Biochemist: The target is a type II toxin-antitoxin system HicB family antitoxin from Alphaproteobacteria: MNSTYHINLFWSDEEQAWVADIPDLEPCTTFGSTRAEALSKAEELIDLWLESARANGDPIPEPRYRPAIYAFRAA

The starting nanobody, numbered sequentially along its chain, is: QVQLQESGGGLVQPGGSLRLSCAASGSISRFFMMGWYRQAPGKQRELVAAIILGVLTSYADSVKGRFTISRDNAKNTVYLQMNSLKPEDTAVYYCTARDAKTGERYWGQGTQVTVSS

This is the structural model for those sequences.
Amino acid sequence: MNSTYHINLFWSDEEQAWVADIPDLEPCTTFGSTRAEALSKAEELIDLWLESARANGDPIPEPRYRPAIYAFRAA
Amino acid sequence: QVQLQESGGGLVQPGGSLRLSCAASGSISRFFMMGWYRQAPGKQRELVAAIILGVLTSYADSVKGRFTISRDNAKNTVYLQMNSLKPEDTAVYYCTARDAKTGERYWGQGTQVTVSS
Repeated sequence: MNSTYHINLFWSDEEQAWVADIPDLEPCTTFGSTRAEALSKAEELIDLWLESARANGDPIPEPRYRPAIYAFRAA
Repeated sequence: QVQLQESGGGLVQPGGSLRLSCAASGSISRFFMMGWYRQAPGKQRELVAAIILGVLTSYADSVKGRFTISRDNAKNTVYLQMNSLKPEDTAVYYCTARDAKTGERYWGQGTQVTVSS
């Protein structure tokens, strides 16, 4: 599996859980009781999301979030 | 427009079991995520269990090994099987869902679970 999608990993007070969110794939969010668990589930989720999209003939979004973040920092 | 109705709550002794049900007013395959949250008096609402894309499950540490989330698409229902219940599990349990296309989150009205001798 080859994937370059950005993953946001943070604690959410609203969820009372670690959240892993993939902004290029909407919606694509999962949860864990630790950072490591949330990240591990997010990697599995990306695969499932893409499988679902291919099966439905949905477009596969390009990974864009990381370049946009670094472009902002360069300014 | 989407309605979620919980059922199956009640009073149970420590060590007992309950199964909560959450019936949706439409097809549950439209949801990216369905899950259960709980809130005890004086505490923040917390995630209990979630099922994402119908297959990926997540559980709070405090319930791992004791609770199981599952779904039945034909009945448009999500279940929470709660085994080995403890007094700490006493809370109002809320069903929630997120729409796969809009991301909109829906909540049920809640069902009380009380674990006491």

Structural biologist: All the structures and binding outcomes here come from computation, not experiment.

Biochemist: What happens when the nanobody carries F32M and R98L?

Structural biologist: The pair is predicted to weaken binding. In CDR1, F32 lies against target P27, C28, T29 and L45, while R98 in CDR3 only grazes target T29. The mutant has no reliable placement. Losing the aromatic ring may matter more, but the mutations aren't separated.

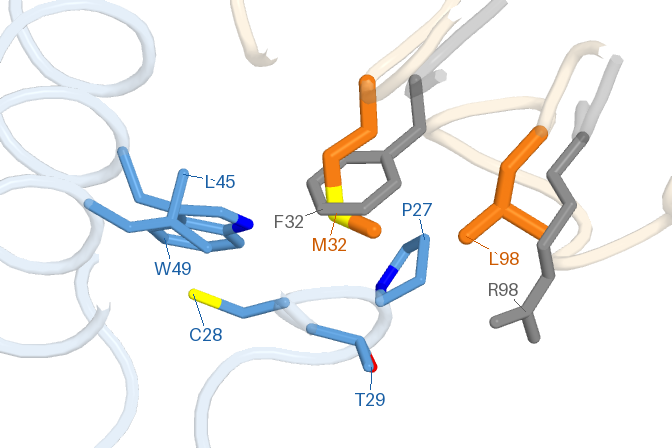
F32M and R98L beside target P27, C28, T29 and L45, with old side chains gray, new ones orange and target residues blue. Throughout, dashed lines are the polar contacts of just the one model drawn; the text goes by what most predictions agree on, which may be fewer bonds.

Biochemist: And S58N with A100S?

Structural biologist: That is predicted to be neutral. In CDR2, asparagine keeps the serine's hydrogen bond to the backbone of target F31 and adds one to target T30, but trades contact with target K41 for F31. Position 100, in CDR3, stays at the fringe near target P27. The starting design remains the template, the best so far.

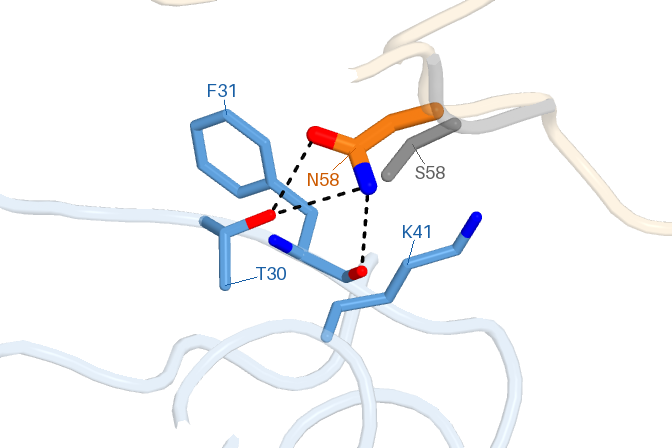
S58N with target T30, F31 and K41.

Biochemist: How does L53T fare?

Structural biologist: Computed binding goes down. This CDR2 leucine rests on a hydrophobic patch of target helix, formed by L45, L48 and W49. With threonine, the docking becomes uncertain, probably because a shorter, more polar side chain covers that patch poorly.

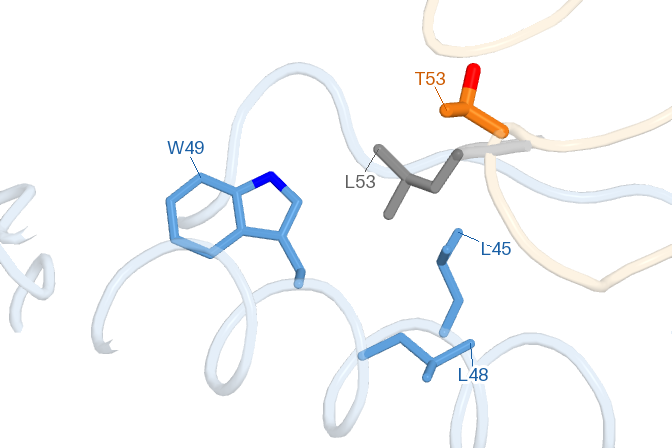
L53T with target L45, L48 and W49.

Biochemist: What about S58G with A100S?

Structural biologist: This mutant is expected to be a weaker binder, and its position on the target is unresolved. A100S was tolerated alongside asparagine, so suspicion falls on the glycine, which loosens the backbone and has no side chain to reach target F31 or K41.

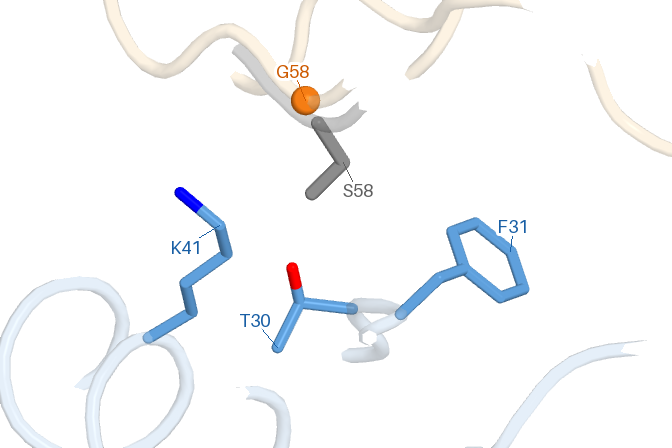
S58G overlaid on the template's pose, with target T30, F31 and K41.

Biochemist: Suppose those positions become S58L and A100V.

Structural biologist: Predicted affinity decreases, and no trustworthy complex emerges. Leucine's side chain can't reproduce the serine's hydrogen bond to target F31, which may contribute, though the valine could share the blame.

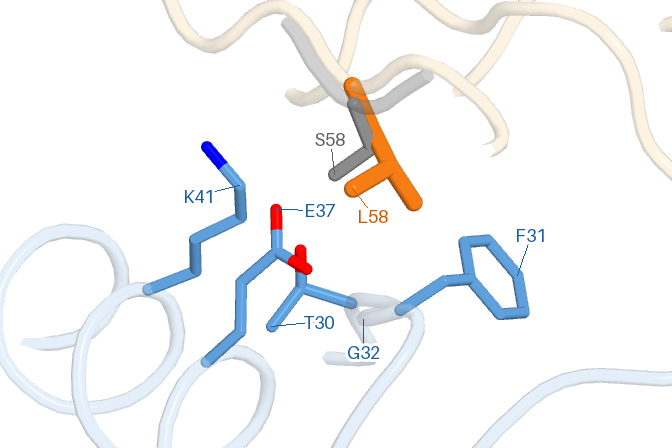
S58L overlaid on the template's pose, with target T30, F31, E37 and K41.

Biochemist: What does I52P do?

Structural biologist: It is predicted to be deleterious. I52, in CDR2, leans against T30 and F31 on a target strand, and the mutant finds no dependable binding mode. Proline lacks an amide hydrogen and restricts the backbone, so it may distort CDR2 as well as lose that packing.

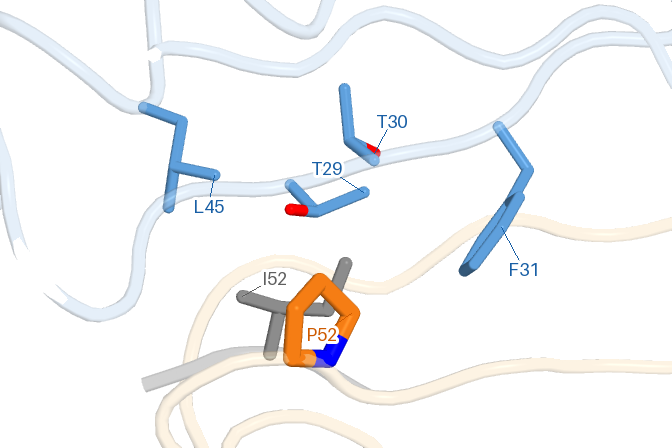
I52P with target T29, T30, F31 and L45.

Biochemist: And A100Y alone?

Structural biologist: Computed binding is essentially unchanged. Alanine skims target E26 and P27, and the much larger tyrosine only skims target P27 and S52. There seems to be room here but little to grip, so the template stands.

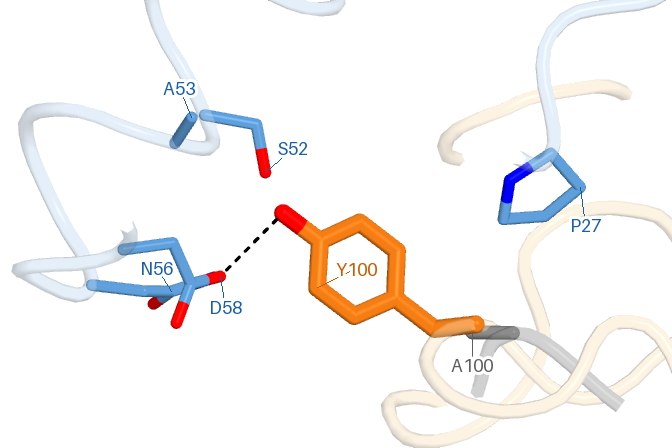
A100Y with target P27, S52 and N56.

Biochemist: How about I52H?

Structural biologist: Predicted affinity increases sharply, and this mutant becomes the template. Histidine preserves the packing against target T30 and F31, reaches target L45, and hydrogen-bonds to the backbone of target T29. A compact ring with polar nitrogens seems well suited to a spot where hydrophobic surface meets an available backbone group. Elsewhere, nanobody R105 loses its salt bridge to target E15, while D61 no longer sits near the like charge of target E37.

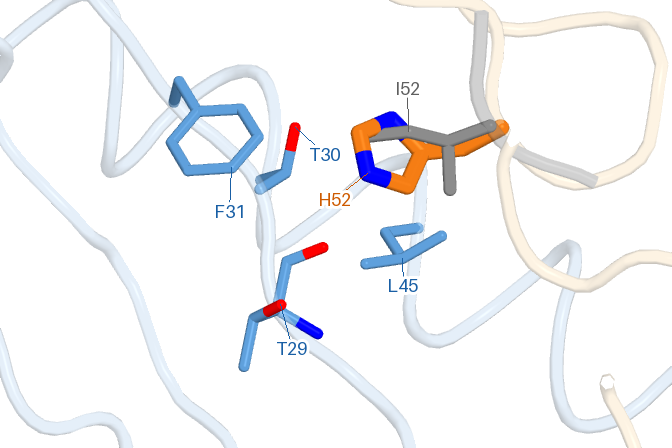
I52H with target T29, T30, F31 and L45.

Biochemist: What comes of adding S58T and R105K?

Structural biologist: Together they are predicted to strengthen binding, and both enter the template. With H52 present, S58 only brushes target T30, F31 and K41, whereas threonine settles against K41. In CDR3, K105 restores the salt bridge to target E15, and nanobody R98 now rests on target P27. Either mutation, or both, could be responsible.

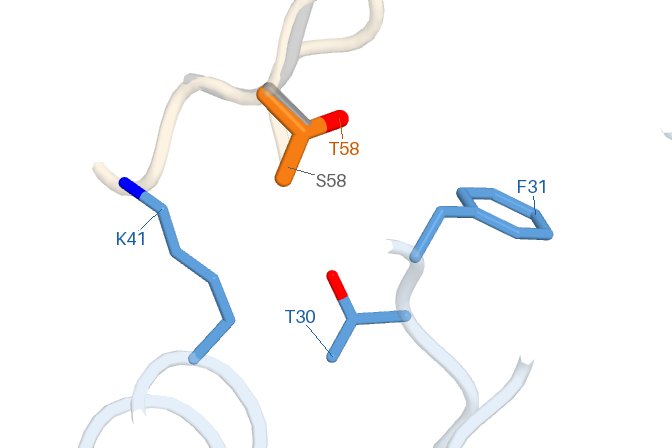
S58T with target T30, F31 and K41.

Biochemist: And V55R with T58Y?

Structural biologist: The combination is predicted to be neutral, so neither is adopted. In CDR2, R55 retains valine's contact with target L48 and adds a salt bridge to target E51. Y58 lies over target F31 and G32 instead of K41. In the framework, L47 gains packing with target E15 while D61 loses packing with target S33, so the changes may simply balance.

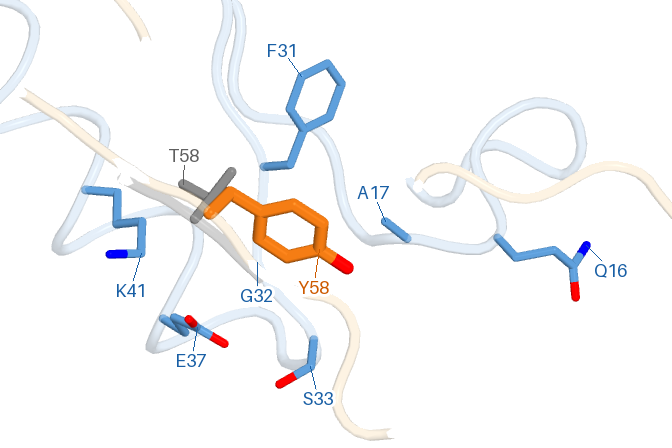
T58Y with target F31, G32 and K41.

Biochemist: What do R30Y and D99M give?

Structural biologist: Predicted affinity hardly moves, and the template stays. In CDR1, R30 touches target N56 and forms a salt bridge with target D58. Tyrosine keeps the N56 contact and hydrogen-bonds to D58 instead. Position 99, in CDR3, scarcely meets target P27 with either side chain, and the bridge from nanobody K105 to target E15 drops out.

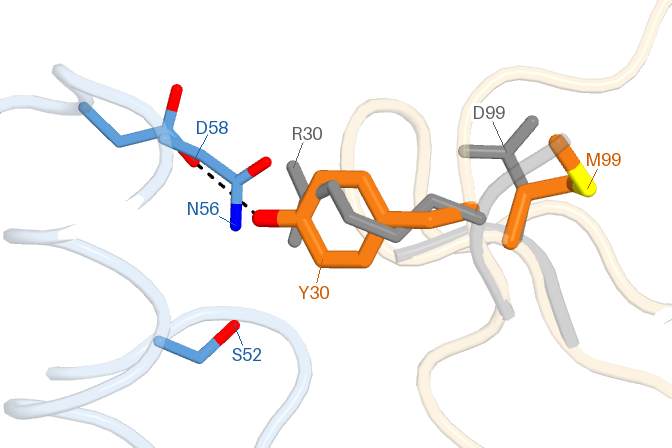
R30Y and D99M with target S52, N56 and D58.

Biochemist: What about V55R by itself?

Structural biologist: It is expected to bind about as well as the template, which is retained. Arginine again touches target L48 and pairs with target E51, but nanobody K105 loses its bridge. Exposed charge pairs often gain little over being solvated by water, which may apply here.

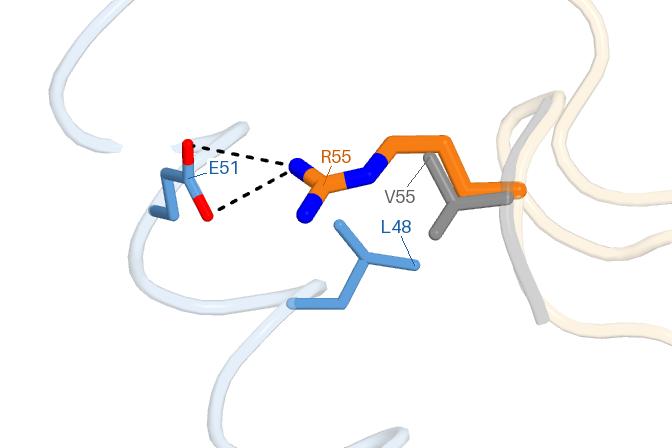
V55R with target L48 and E51.

Biochemist: How do H52Y and A100L fare?

Structural biologist: Computed binding goes down steeply. Tyrosine still touches target T30 and L45, but loses F31 and the hydrogen bond to the T29 backbone. L100 makes only glancing contact with target E26, P27 and W49. Farther away, nanobody R30 lets go of target N56 and D58, and L47 loses its backbone hydrogen bond with target E15. Since position 100 tolerated bulk earlier, I suspect the longer ring at 52 shifts the interface.

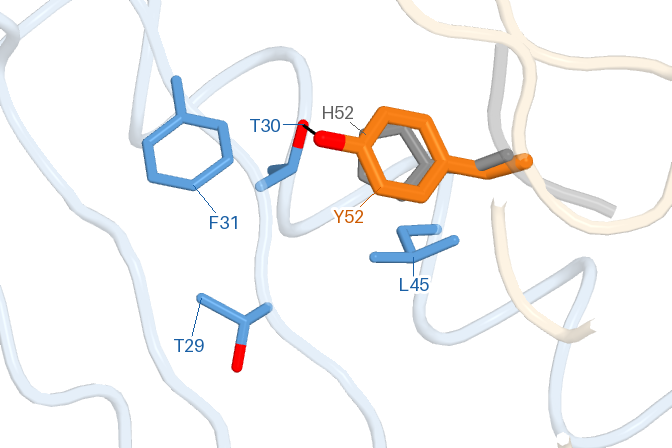
H52Y with target T29, T30, F31 and L45.

Biochemist: And F32Y with H52K?

Structural biologist: This is expected to be a much weaker binder, with no convincing orientation on the target. F32Y brings a hydroxyl into a largely hydrophobic site, which in this template includes target W49. H52K replaces the ring that bonds to target T29 with a flexible, charged chain. Either could be costly.

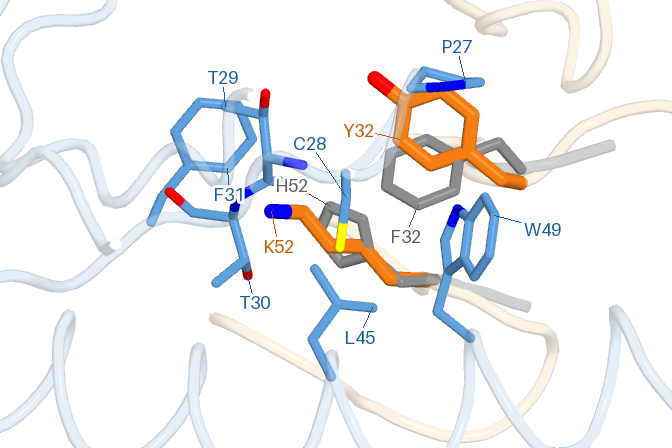
F32Y and H52K overlaid on the template's pose, with target P27, T29, F31, L45 and W49.

Biochemist: What is the effect of L56F with R98Y?

Structural biologist: They are predicted to be strongly deleterious. L56, in CDR2, fits against K41, E44 and L45 on the target helix, and R98 lies against target P27. The mutant can't be placed with any certainty. Aromatic rings may fit these sites badly, but I can't say which matters.

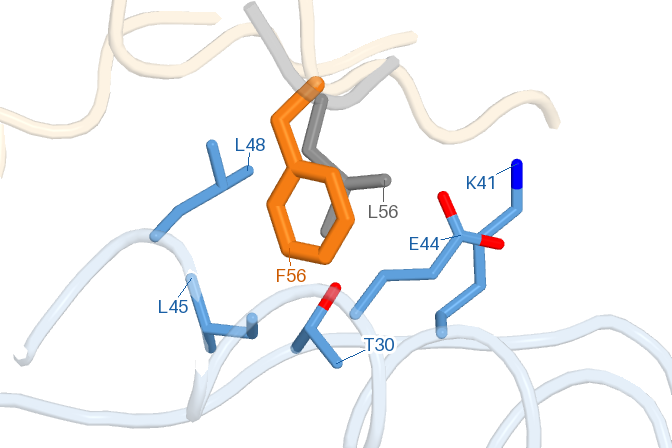
L56F overlaid on the template's pose, with target K41, E44 and L45.

Biochemist: And L56M with K105T?

Structural biologist: Predicted affinity decreases greatly. Methionine keeps leucine's partners and also reaches target T30 and L48, so touching more residues is no guarantee of improvement. T105 can't form the salt bridge to target E15, and nanobody R30 loses target N56 and D58. Other mutants shed that E15 bridge at no apparent cost, so its loss alone is an unlikely explanation.

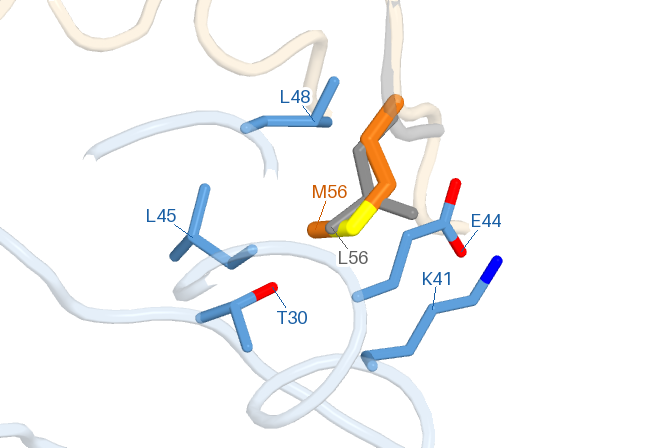
L56M with target T30, K41, E44, L45 and L48.

Biochemist: What happens with L53A and A100L?

Structural biologist: The pair is predicted to weaken binding severely, and the modelled complex is unreliable. Alanine is too short to cover target L48 and W49 as leucine does. That echoes L53T, although A100L is never seen alone and may contribute.

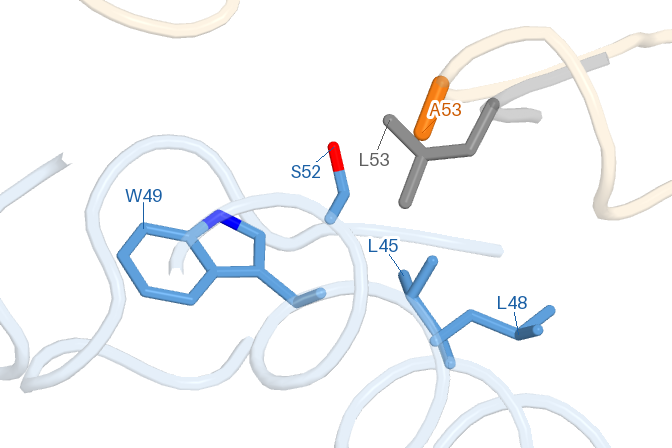
L53A with target L45, L48, W49 and S52.

Biochemist: And R30Y on its own?

Structural biologist: Computed binding stays about level, so the template keeps arginine. Tyrosine again lies against target N56 and replaces the salt bridge to target D58 with a hydrogen bond. A long hydrogen-bond donor appears sufficient here, charged or not.

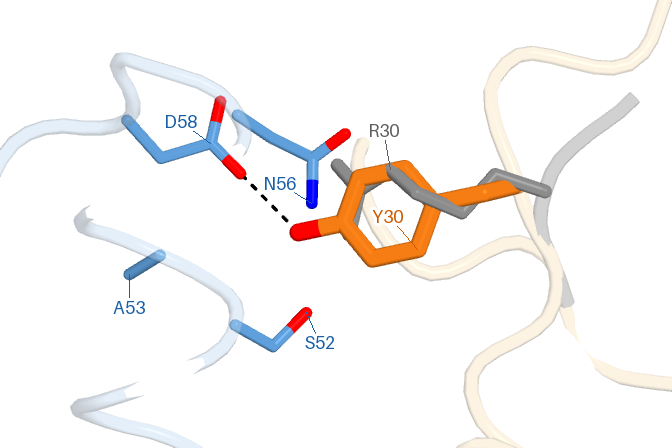
R30Y with target N56 and D58.

Biochemist: What about M33Q with T58Y?

Structural biologist: This pair is predicted to be beneficial and becomes the template. In CDR1, methionine only grazes target F31, whereas glutamine lies against it and hydrogen-bonds to the backbone of target T29. Y58 leaves target K41 for F31 and G32. Nanobody H52 gains a hydrogen bond to target T30, A50 meets target F31, and L47 adds packing with target E15, while D61 and K64 each lose an interaction with target S33. T58Y brought no predicted gain alongside V55R, which hints at the glutamine, but M33Q is never isolated.

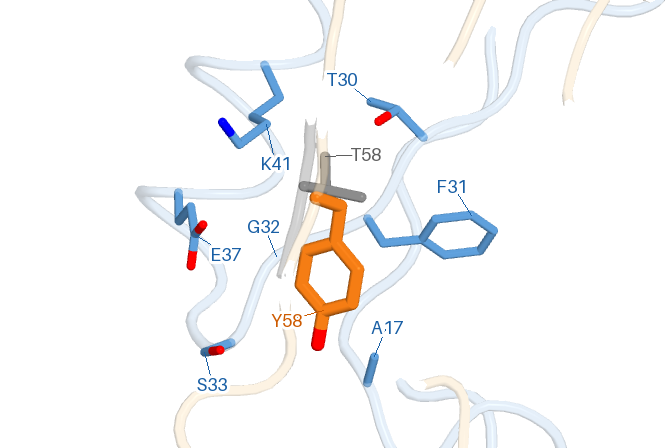
T58Y with target T30, F31, G32 and K41.

Biochemist: Which design is best overall?

Structural biologist: That last mutant, which differs from the start by M33Q, I52H, S58Y and R105K. It is expected to be a far stronger binder, and its interface is modelled with confidence. Its sequence is: QVQLQESGGGLVQPGGSLRLSCAASGSISRFFQMGWYRQAPGKQRELVAAIHLGVLTYYADSVKGRFTISRDNAKNTVYLQMNSLKPEDTAVYYCTARDAKTGEKYWGQGTQVTVSS

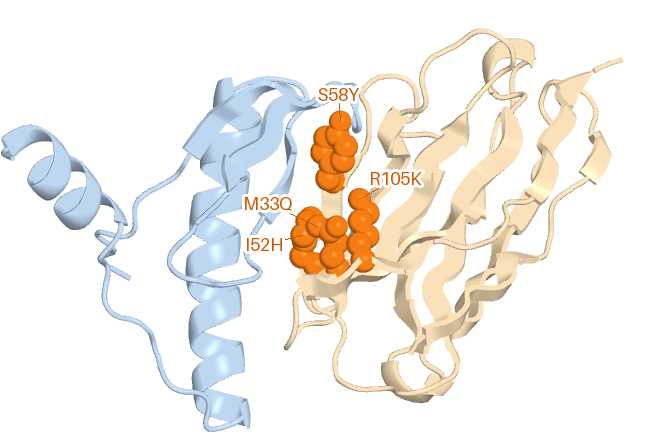
The whole final complex, with the target pale blue, the nanobody pale orange and side chains that differ from the start as orange spheres.

Biochemist: So what does this target want from a binder?

Structural biologist: The predictions favor hydrogen bonding and close packing along the target strand from T29 to F31. Nanobody H52 is the clearest case, with Q33 reaching the same backbone. They also favor hydrophobic cover for the target helix around L45, L48 and W49, supplied by F32, L53 and L56.

Nanobody position 58 accepts serine, asparagine, threonine or tyrosine, depending on context. Around the edge, the model pairs nanobody R30, K64 and K105 with target D58, E37 and E15, and framework Y37 and L47 also hold E15. Tyrosine serves equally at 30, and neither arginine at 55 nor bulk at 100 brings a predicted gain.

The predictions argue against proline at 52 and against shrinking L53. With less certainty, because those mutations came in pairs, they also disfavor tyrosine or lysine at 52, glycine or leucine at 58, and replacing F32, L56 or R98.